The target is a translation initiation factor from Bacteroidota.

Target sequence: MKKRPPSGMGGLVYSTNRATTTASNPATLPPQQQDLRIHLDRLKGNKEVTRIVGFVGKEADLEDLGRTLKSKCGVGGNTKDGVILLQGDHRDKVLAFIEKAKRRRQTRAPTA

Starting nanobody, numbered sequentially along the chain: EVQLVESGGGLVQAGGSLRLSCVASGIDLSKVMQAWYRQPPGNERDWVATIFFGSPYYADSVKGRFTVSRDNAKNTLYLQMNSLEPEDTATYYCWDLFYSIWGQGTLVTVSS

The predicted pose of the binder on its target:
Amino acid sequence: MKKRPPSGMGGLVYSTNRATTTASNPATLPPQQQDLRIHLDRLKGNKEVTRIVGFVGKEADLEDLGRTLKSKCGVGGNTKDGVILLQGDHRDKVLAFIEKAKRRRQTRAPTA
Amino acid sequence: EVQLVESGGGLVQAGGSLRLSCVASGIDLSKVMQAWYRQPPGNERDWVATIFFGSPYYADSVKGRFTVSRDNAKNTLYLQMNSLEPEDTATYYCWDLFYSIWGQGTLVTVSS
């Protein structure tokens, strides 16, 4: 028995409720414990989509992150099933945003 | 124009309390993440506390003594500091992830 949860009768469908969100416990993980991964998908007609996966936390927080990244990148997209999709190739902007969120130390900012 | 302004620093006795405020103008603090950092004299800015999607996170050295909160109606981030110790002496900075901006800082000096 791989991934067979003992509780609940209908629990066999591992796509239901808490089984698929075991990584989304009651608290959203701190930024430093998130292992977000950024992919570029190429679609028909030279369309590109930036796909962000690996968020661990509340679904509402994932939706907020998706809205924030759409605003930061100035593009459309959607958020579903633990995945954020952004129209176009925005890997560099998303990576920079994530890296800034994870920093525990900041070198001194240059003074004017 | 986007700006963060810290206030509430000062001289306080060890064991005392202080509340820092960070008032934002030109930005909406409800977007994803803000943090407090502190820079002891002669050192780098070290992370103190984060609000990430409304959930607080703390450095081990301040956990249980400091509380970060956000008042979206006043567009203000707070840091309540209790049981202050001389090692808490530093310039405290507010930081916003979305715009990647810092305030100018407010000095906290804790005397024995």
């Amino acid at each position: 028995m791989k991934k067979r949860p003992p509780s609940g009768m209908g629990g066999l469908v591992y796509s239901t409720n808490r089984a698929t969100t075991t990584a989304s416990n009651p608290a959203t993980l701190p930024p430093q414990q998130q292992d977000l991964r950024i992919h570029l998908d190429r679609l028909k007609g030279n369309k590109e989509v930036t796909r962000i996966v690996g968020f661990v936390g509340k679904e509402a927080d994932l939706e907020d992150l998706g809205r924030t990244l759409k605003s930061k990148c100035g593009v459309g997209g959607n958020t579903k099933d633990g995945v954020i999709l952004l129209q176009g190739d925005h890997r560099d902007k998303v990576l920079a945003f994530i890296e800034k969120a994870k920093r525990r130390r900041q070198t001194r900012a240059p003074t004017a | 124009e986007v700006q963060l302004v810290e206030s509430g620093g000062g001289l306080v006795q060890a064991g005392g309390s202080l509340r820092l405020s960070c008032v934002a103008s030109g930005i909406d603090l409800s977007k994803v993440m803000q943090a407090w950092y502190r820079q002891p004299p002669g050192n780098e800015r070290d992370w103190v506390a984060t609000i990430f999607f409304g959930s607080p996170y703390y450095a081990d050295s301040v956990k249980g003594r400091f509380t970060v909160s956000r008042d979206n109606a006043k567009n203000t981030l707070y840091l309540q500091m209790n049981s202050l110790e001389p090692e808490d002496t530093a310039t405290y900075y507010c930081w916003d992830l979305f715009y990647s901006i810092w305030g100018q800082g407010t000095l906290v000096t804790v005397s024995s």

All structures and outcomes here come from computational prediction, and none has been tested by experiment.

## Design 1: position 97

With phenylalanine in place of the binder's Leu97, the nanobody likely binds far more loosely than the starting design, which remains the reference. Leu97, in CDR3, rests against a helical patch formed by the target's Phe97, Lys100 and Ala101. The mutant has no reliable modelled pose. Both side chains are hydrophobic, so the difficulty is probably the size and rigidity of the ring.

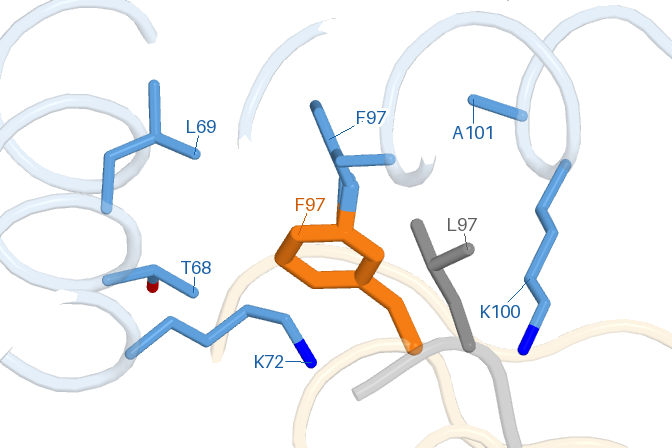
Phenylalanine in place of the binder's Leu97 near the target's Phe97, Lys100 and Ala101, with the old side chain gray, the new one orange and target residues blue. The close-ups each come from a single predicted structure, whose polar contacts are dashed; some don't hold up in repeat predictions, and the text doesn't count them.

## Design 2: position 30

Modelling of glycine in place of Ser30 places it above the reference. Neither residue keeps steady contact with the target from this CDR1 position, so contacts do not explain the gain. Glycine may allow the loop a more suitable backbone conformation. This design becomes the reference.

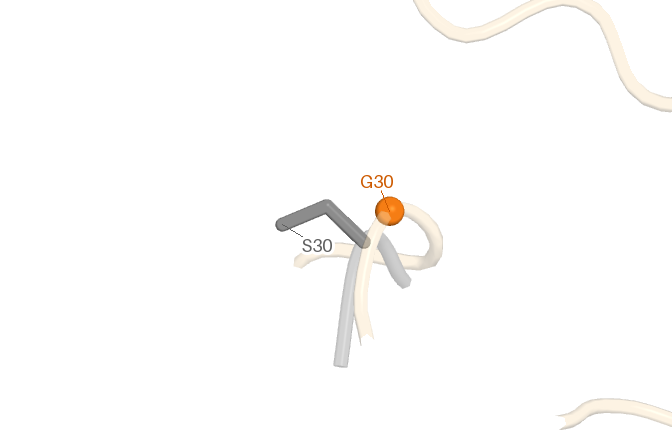
Glycine in place of the binder's Ser30, with no target residue close enough to draw.

## Design 3: positions 98, 99 and 100

Predicted affinity with histidine in place of Phe98, serine in place of Tyr99 and aspartate in place of Ser100 turns out higher. His98 retains phenylalanine's contact with the target's Thr68 and its backbone hydrogen bond to Lys72, and its polar ring adds a hydrogen bond to Ser71. Ser99 grazes Lys72, where tyrosine had no steady partner. Asp100 replaces a hydrogen bond to the target's Lys100 with a salt bridge and close packing.

Elsewhere, the binder's Glu44 meets the target's Arg105, while its Tyr57 loses a hydrogen bond to the backbone of Thr28. This comparison cannot apportion the credit, and all three CDR3 mutations enter the reference.

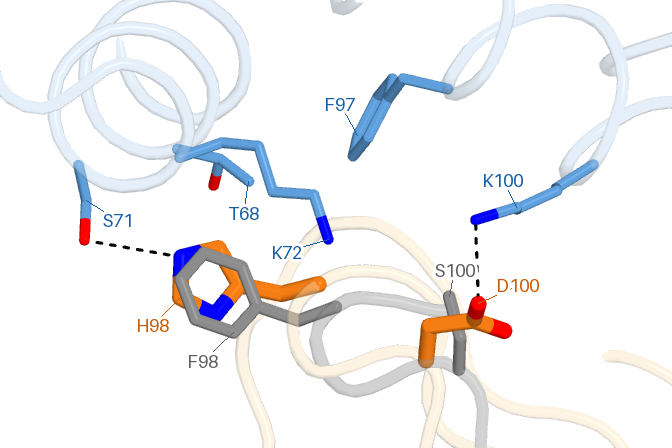
Histidine in place of the binder's Phe98 and aspartate in place of Ser100, near the target's Thr68, Ser71, Lys72 and Lys100.

## Design 4: position 100

With serine back in place of Asp100, the binder is expected to hold far more weakly, and its position becomes uncertain. Serine cannot form the salt bridge to the target's Lys100. It served in the starting design, but alongside His98 and Ser99 the negative charge appears important. The reference keeps aspartate.

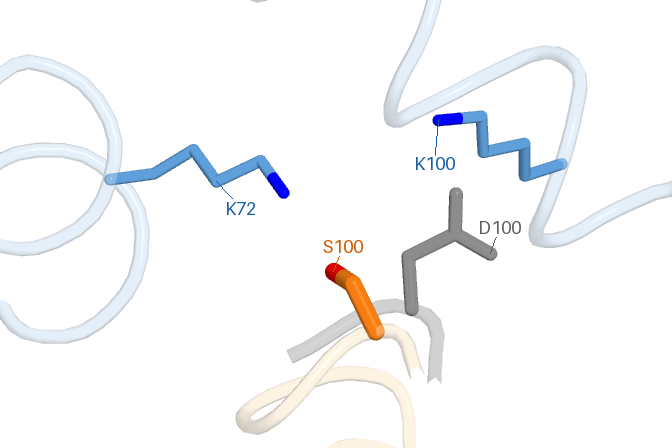
Serine in place of the binder's Asp100, overlaid on the reference pose near the target's Lys72 and Lys100.

## Design 5: positions 53, 57 and 97

Glycine in place of Phe53, phenylalanine in place of Tyr57 and glutamate in place of Leu97 together rank far below the reference in the prediction. No dependable pose emerges. Glycine removes a CDR2 ring that lay against the target's Phe55, Asp61 and Asp64, position 57 loses its hydroxyl near Pro30, and glutamate brings charge to a largely nonpolar patch. Any could contribute, and none is kept.

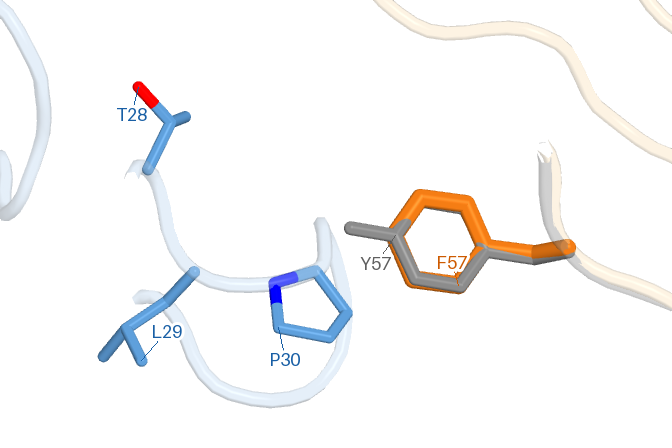
Phenylalanine in place of the binder's Tyr57, overlaid on the reference pose near the target's Thr28, Leu29 and Pro30.

## Design 6: position 31

Computed affinity with proline in place of Lys31 comes out higher. Both residues touch the target's Asp64, and the lysine formed no salt bridge there despite its charge. The contacts therefore offer little explanation, though proline may stiffen CDR1 in a useful shape. This design is the new reference.

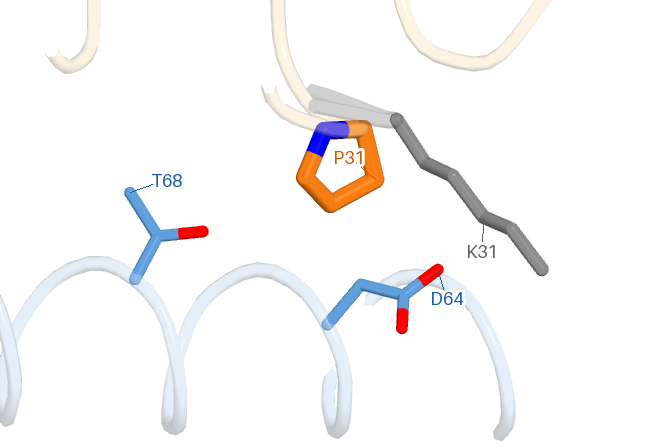
Proline in place of the binder's Lys31, near the target's Asp64 and Thr68.

## Design 7: positions 57, 95 and 97

With leucine in place of Tyr57, tyrosine in place of Trp95 and aspartate in place of Leu97, the binder likely binds much more loosely. It cannot be placed with confidence. In the reference, Tyr57 covers the target's Pro30 and Pro31, and Trp95 lies along Lys100 and Arg103. Shrinking both surfaces while charging position 97 plausibly costs nonpolar packing, though the effects cannot be separated. The reference stands.

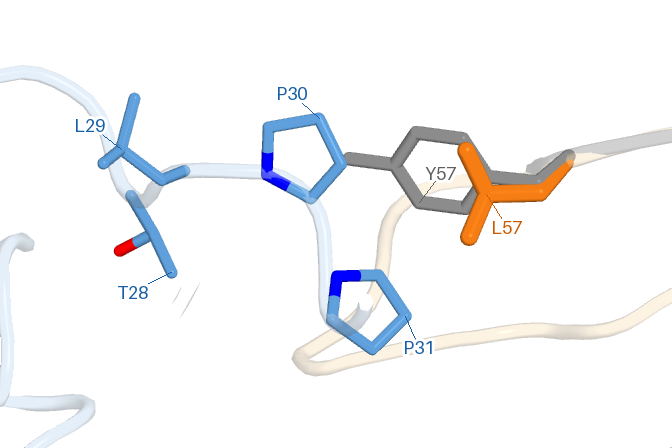
Leucine in place of the binder's Tyr57, overlaid on the reference pose near the target's Pro30 and Pro31.

## Design 8: positions 53, 57 and 97

Modelling of tryptophan in place of both Phe53 and Tyr57, with phenylalanine in place of Leu97, puts the design far beneath the reference. Three contact residues grow at once, and no trustworthy complex results. Crowding is a reasonable inference, especially as the mutation at 97 was already damaging alone. All three are dropped.

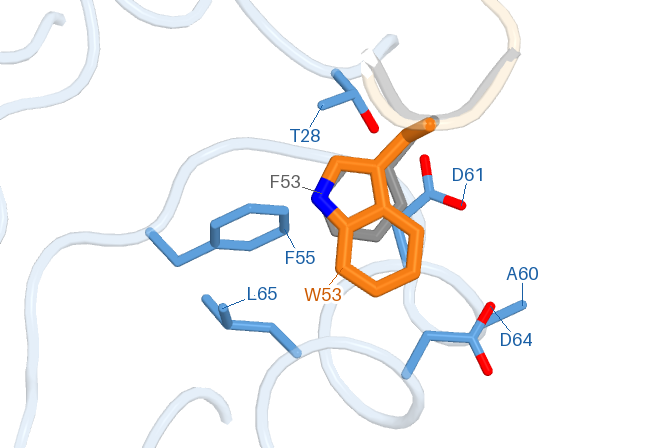
Tryptophan in place of the binder's Phe53, overlaid on the reference pose near the target's Phe55, Asp61, Asp64 and Leu65.

## Design 9: positions 98, 99 and 100

Predicted affinity with arginine in place of His98, glutamine in place of Ser99 and alanine in place of Asp100 is far lower. The binding mode is unresolved. Alanine cannot pair with the target's Lys100, and arginine replaces the ring bonded to Ser71 with a positive charge near Lys72. The loop probably suits this basic surface less well, but no single mutation can be blamed. The reference is unchanged.

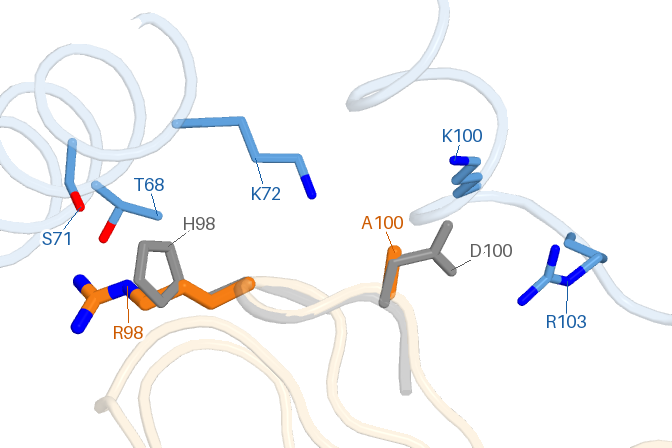
Arginine in place of the binder's His98 and alanine in place of Asp100, overlaid on the reference pose near the target's Ser71, Lys72 and Lys100.

## Design 10: position 53

With isoleucine in place of Phe53, the binder likely grips much less tightly, and no credible pose is found. The reference's ring contacts the target's Phe55, Asp61 and Leu65. Isoleucine is hydrophobic too, but branched and shorter, which suggests that shape matters here. Phe53 stays.

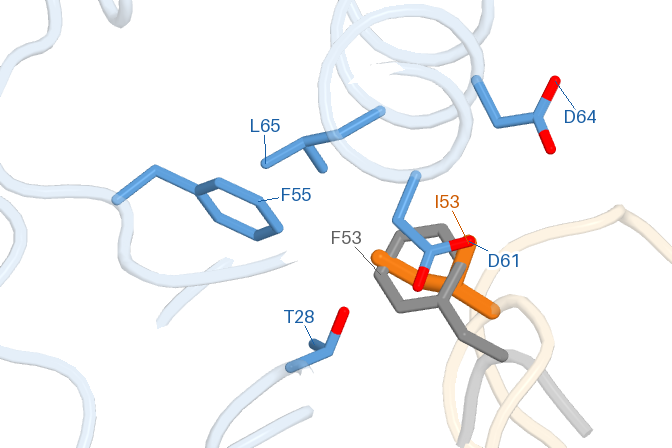
Isoleucine in place of the binder's Phe53, near the target's Phe55, Asp61 and Leu65.

## Design 11: position 53

The prediction for arginine in place of Phe53 falls far below the reference. Arginine could in principle pair with the target's Asp61 or Asp64, yet no convincing complex appears. A flexible, charged chain is probably a poor substitute for the ring against Phe55 and Leu65. The mutation is discarded.

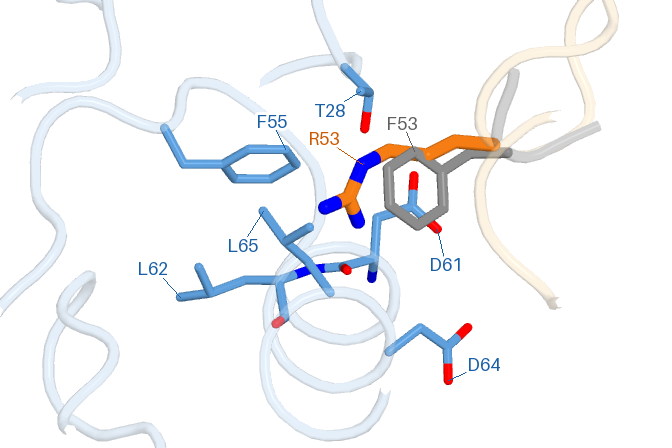
Arginine in place of the binder's Phe53, overlaid on the reference pose near the target's Phe55, Asp61, Asp64 and Leu65.

## Design 12: position 53

Expected affinity with tryptophan alone in place of Phe53 is much lower, again without a settled pose. Aromatic character is apparently not enough, and the double ring may be too large for the space beside the target's Phe55 and Leu65. The reference retains phenylalanine.

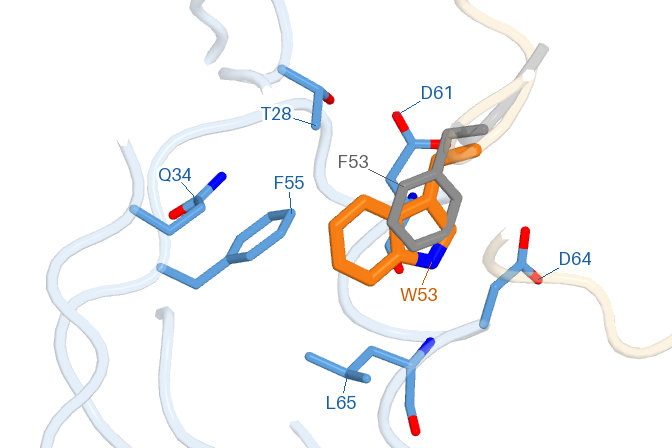
Tryptophan in place of the binder's Phe53, near the target's Phe55, Asp61 and Leu65.

## Design 13: position 52

With leucine in place of Phe52, the binder likely binds far more weakly, and its placement is unreliable. Phe52, in CDR2, lies against the target's Pro30 and Pro31. Proline rings associate well with aromatic faces, which leucine lacks, and this may account for the loss. Phe52 is retained.

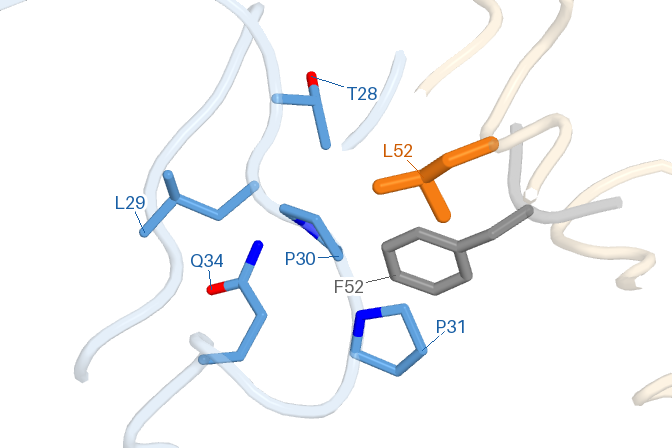
Leucine in place of the binder's Phe52, near the target's Pro30 and Pro31.

## Design 14: position 99

Modelling of histidine in place of Ser99 leaves it about level with the reference. Serine only brushes the target's Lys72, and histidine makes no lasting contact, so this position seems to contribute little directly. Serine remains.

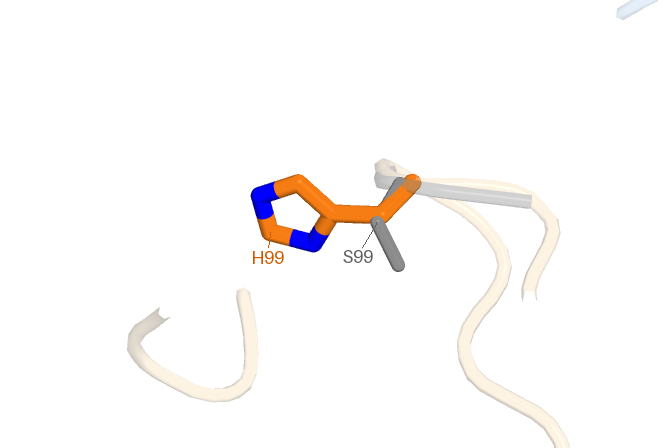
Histidine in place of the binder's Ser99, with no target residue within drawing range.

## Design 15: position 100

Predicted affinity with serine in place of Asp100, now in a binder carrying Pro31, is far lower. As in design 4, the pose is uncertain. The CDR1 proline evidently does not compensate for losing the charged partner of the target's Lys100, and the reference holds.

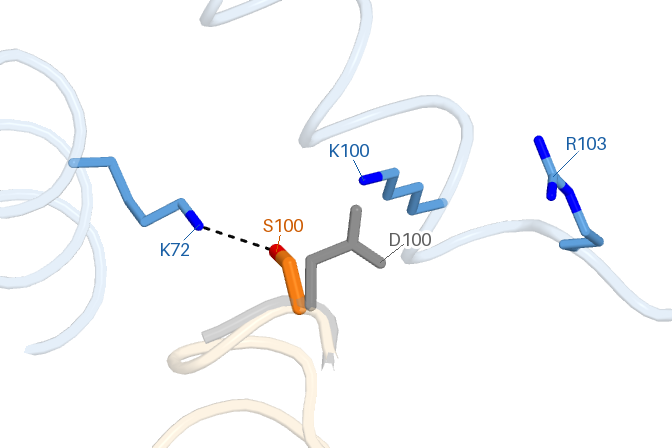
Serine in place of the binder's Asp100, near the target's Lys72, Lys100 and Arg103.

## Design 16: position 100

With tryptophan in place of Asp100, the binder is predicted to bind much more loosely and finds no well-defined position. An indole can lie along a lysine side chain, but here bulk seems unable to replace the salt bridge to the target's Lys100. Aspartate stays.

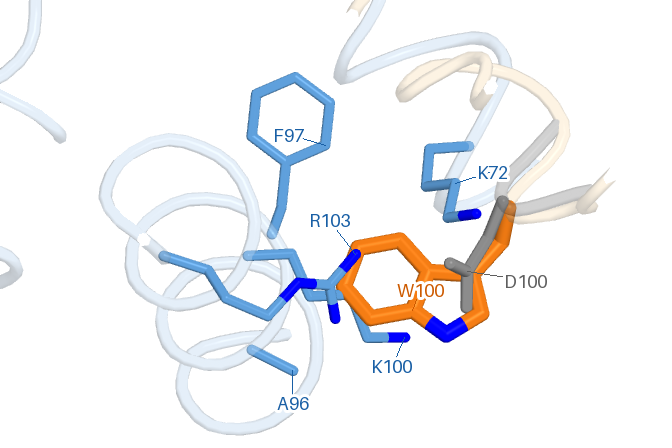
Tryptophan in place of the binder's Asp100, overlaid on the reference pose near the target's Phe97, Lys100 and Arg103.

## Design 17: positions 31, 32 and 97

Valine in place of Pro31, with isoleucine in place of both Val32 and Leu97, ranks far below the reference when modelled. Val31 still touches the target's Asp64. Ile32 keeps Thr68 but trades Leu65 for Asp64 and Phe97, while Ile97 keeps the target's Phe97 and Ala101 but loses Lys100.

The binder's His98 also loses its hydrogen bond to Ser71, and Tyr57 its contact with the target's Pro31. Together these conservative mutations seem to disturb the wider fit, and none is adopted.

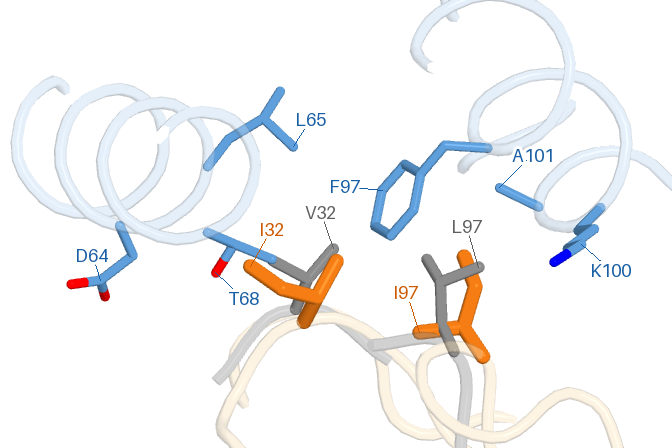
Isoleucine in place of the binder's Val32 and Leu97, near the target's Leu65, Thr68, Phe97, Lys100 and Ala101.

## Design 18: position 53

Computed affinity with alanine in place of Phe53 turns out far lower. Alanine still touches the target's Asp61 but no longer reaches Phe55 or Leu65. The binder's Tyr57 regains its hydrogen bond to the backbone of Thr28, which apparently cannot offset the missing hydrophobic contacts. The reference is kept.

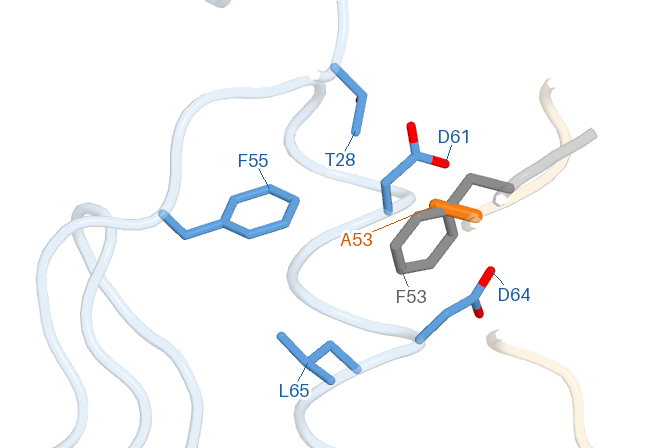
Alanine in place of the binder's Phe53, near the target's Phe55, Asp61 and Leu65.

## Design 19: position 100

With lysine in place of Asp100, the binder likely binds far less well, with no dependable pose. Reversing the charge removes the salt bridge and probably adds repulsion from the target's Lys100 and nearby basic residues. The mutation is not carried forward.

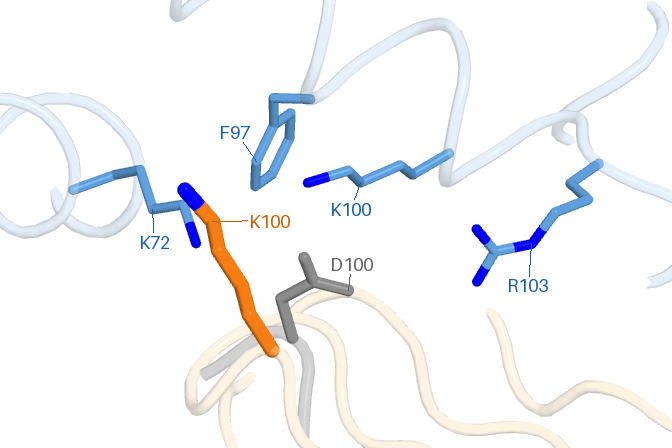
Lysine in place of the binder's Asp100, overlaid on the reference pose near the target's Lys72, Lys100 and Arg103.

## What the predictions favor

Design 6 is the best overall. It carries Gly30, Pro31, His98, Ser99 and Asp100, has a confidently modelled interface, and is predicted to bind far better than the starting nanobody.

Final sequence: EVQLVESGGGLVQAGGSLRLSCVASGIDLGPVMQAWYRQPPGNERDWVATIFFGSPYYADSVKGRFTVSRDNAKNTLYLQMNSLEPEDTATYYCWDLHSDIWGQGTLVTVSS

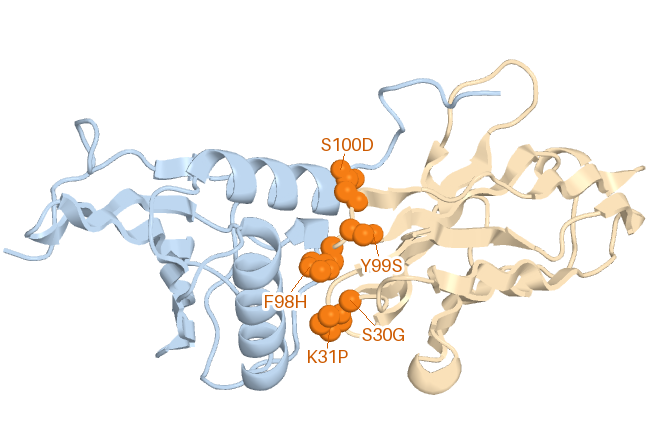
The final complex, with the target pale blue, the binder pale orange and side chains that differ from the start as orange spheres.

The predictions favor closely fitted nonpolar side chains on the binder: Phe53 against the target's Phe55 and Leu65, Phe52 over its Pro30 and Pro31, and Leu97 against its Phe97, Lys100 and Ala101. At the polar end of CDR3 they favor Asp100 opposite the target's Lys100, accompanied by His98 bonding to Ser71. Gly30 and Pro31 help without adding contacts, and position 99 accepts serine or histidine.

The binder's Val32, Tyr57 and Trp95 also line the interface but were changed only in combination. Its Met33, and the framework residues Tyr37, Arg45 and Trp47 that hydrogen-bond to the backbone of the target's Arg103, Gln106 and Arg104, remain untested.

The modelled results argue against smaller, larger or charged replacements for the binder's Phe53, loss of the ring at 52, an aromatic ring at 97, and a neutral or positive residue at 100 once His98 and Ser99 are in place.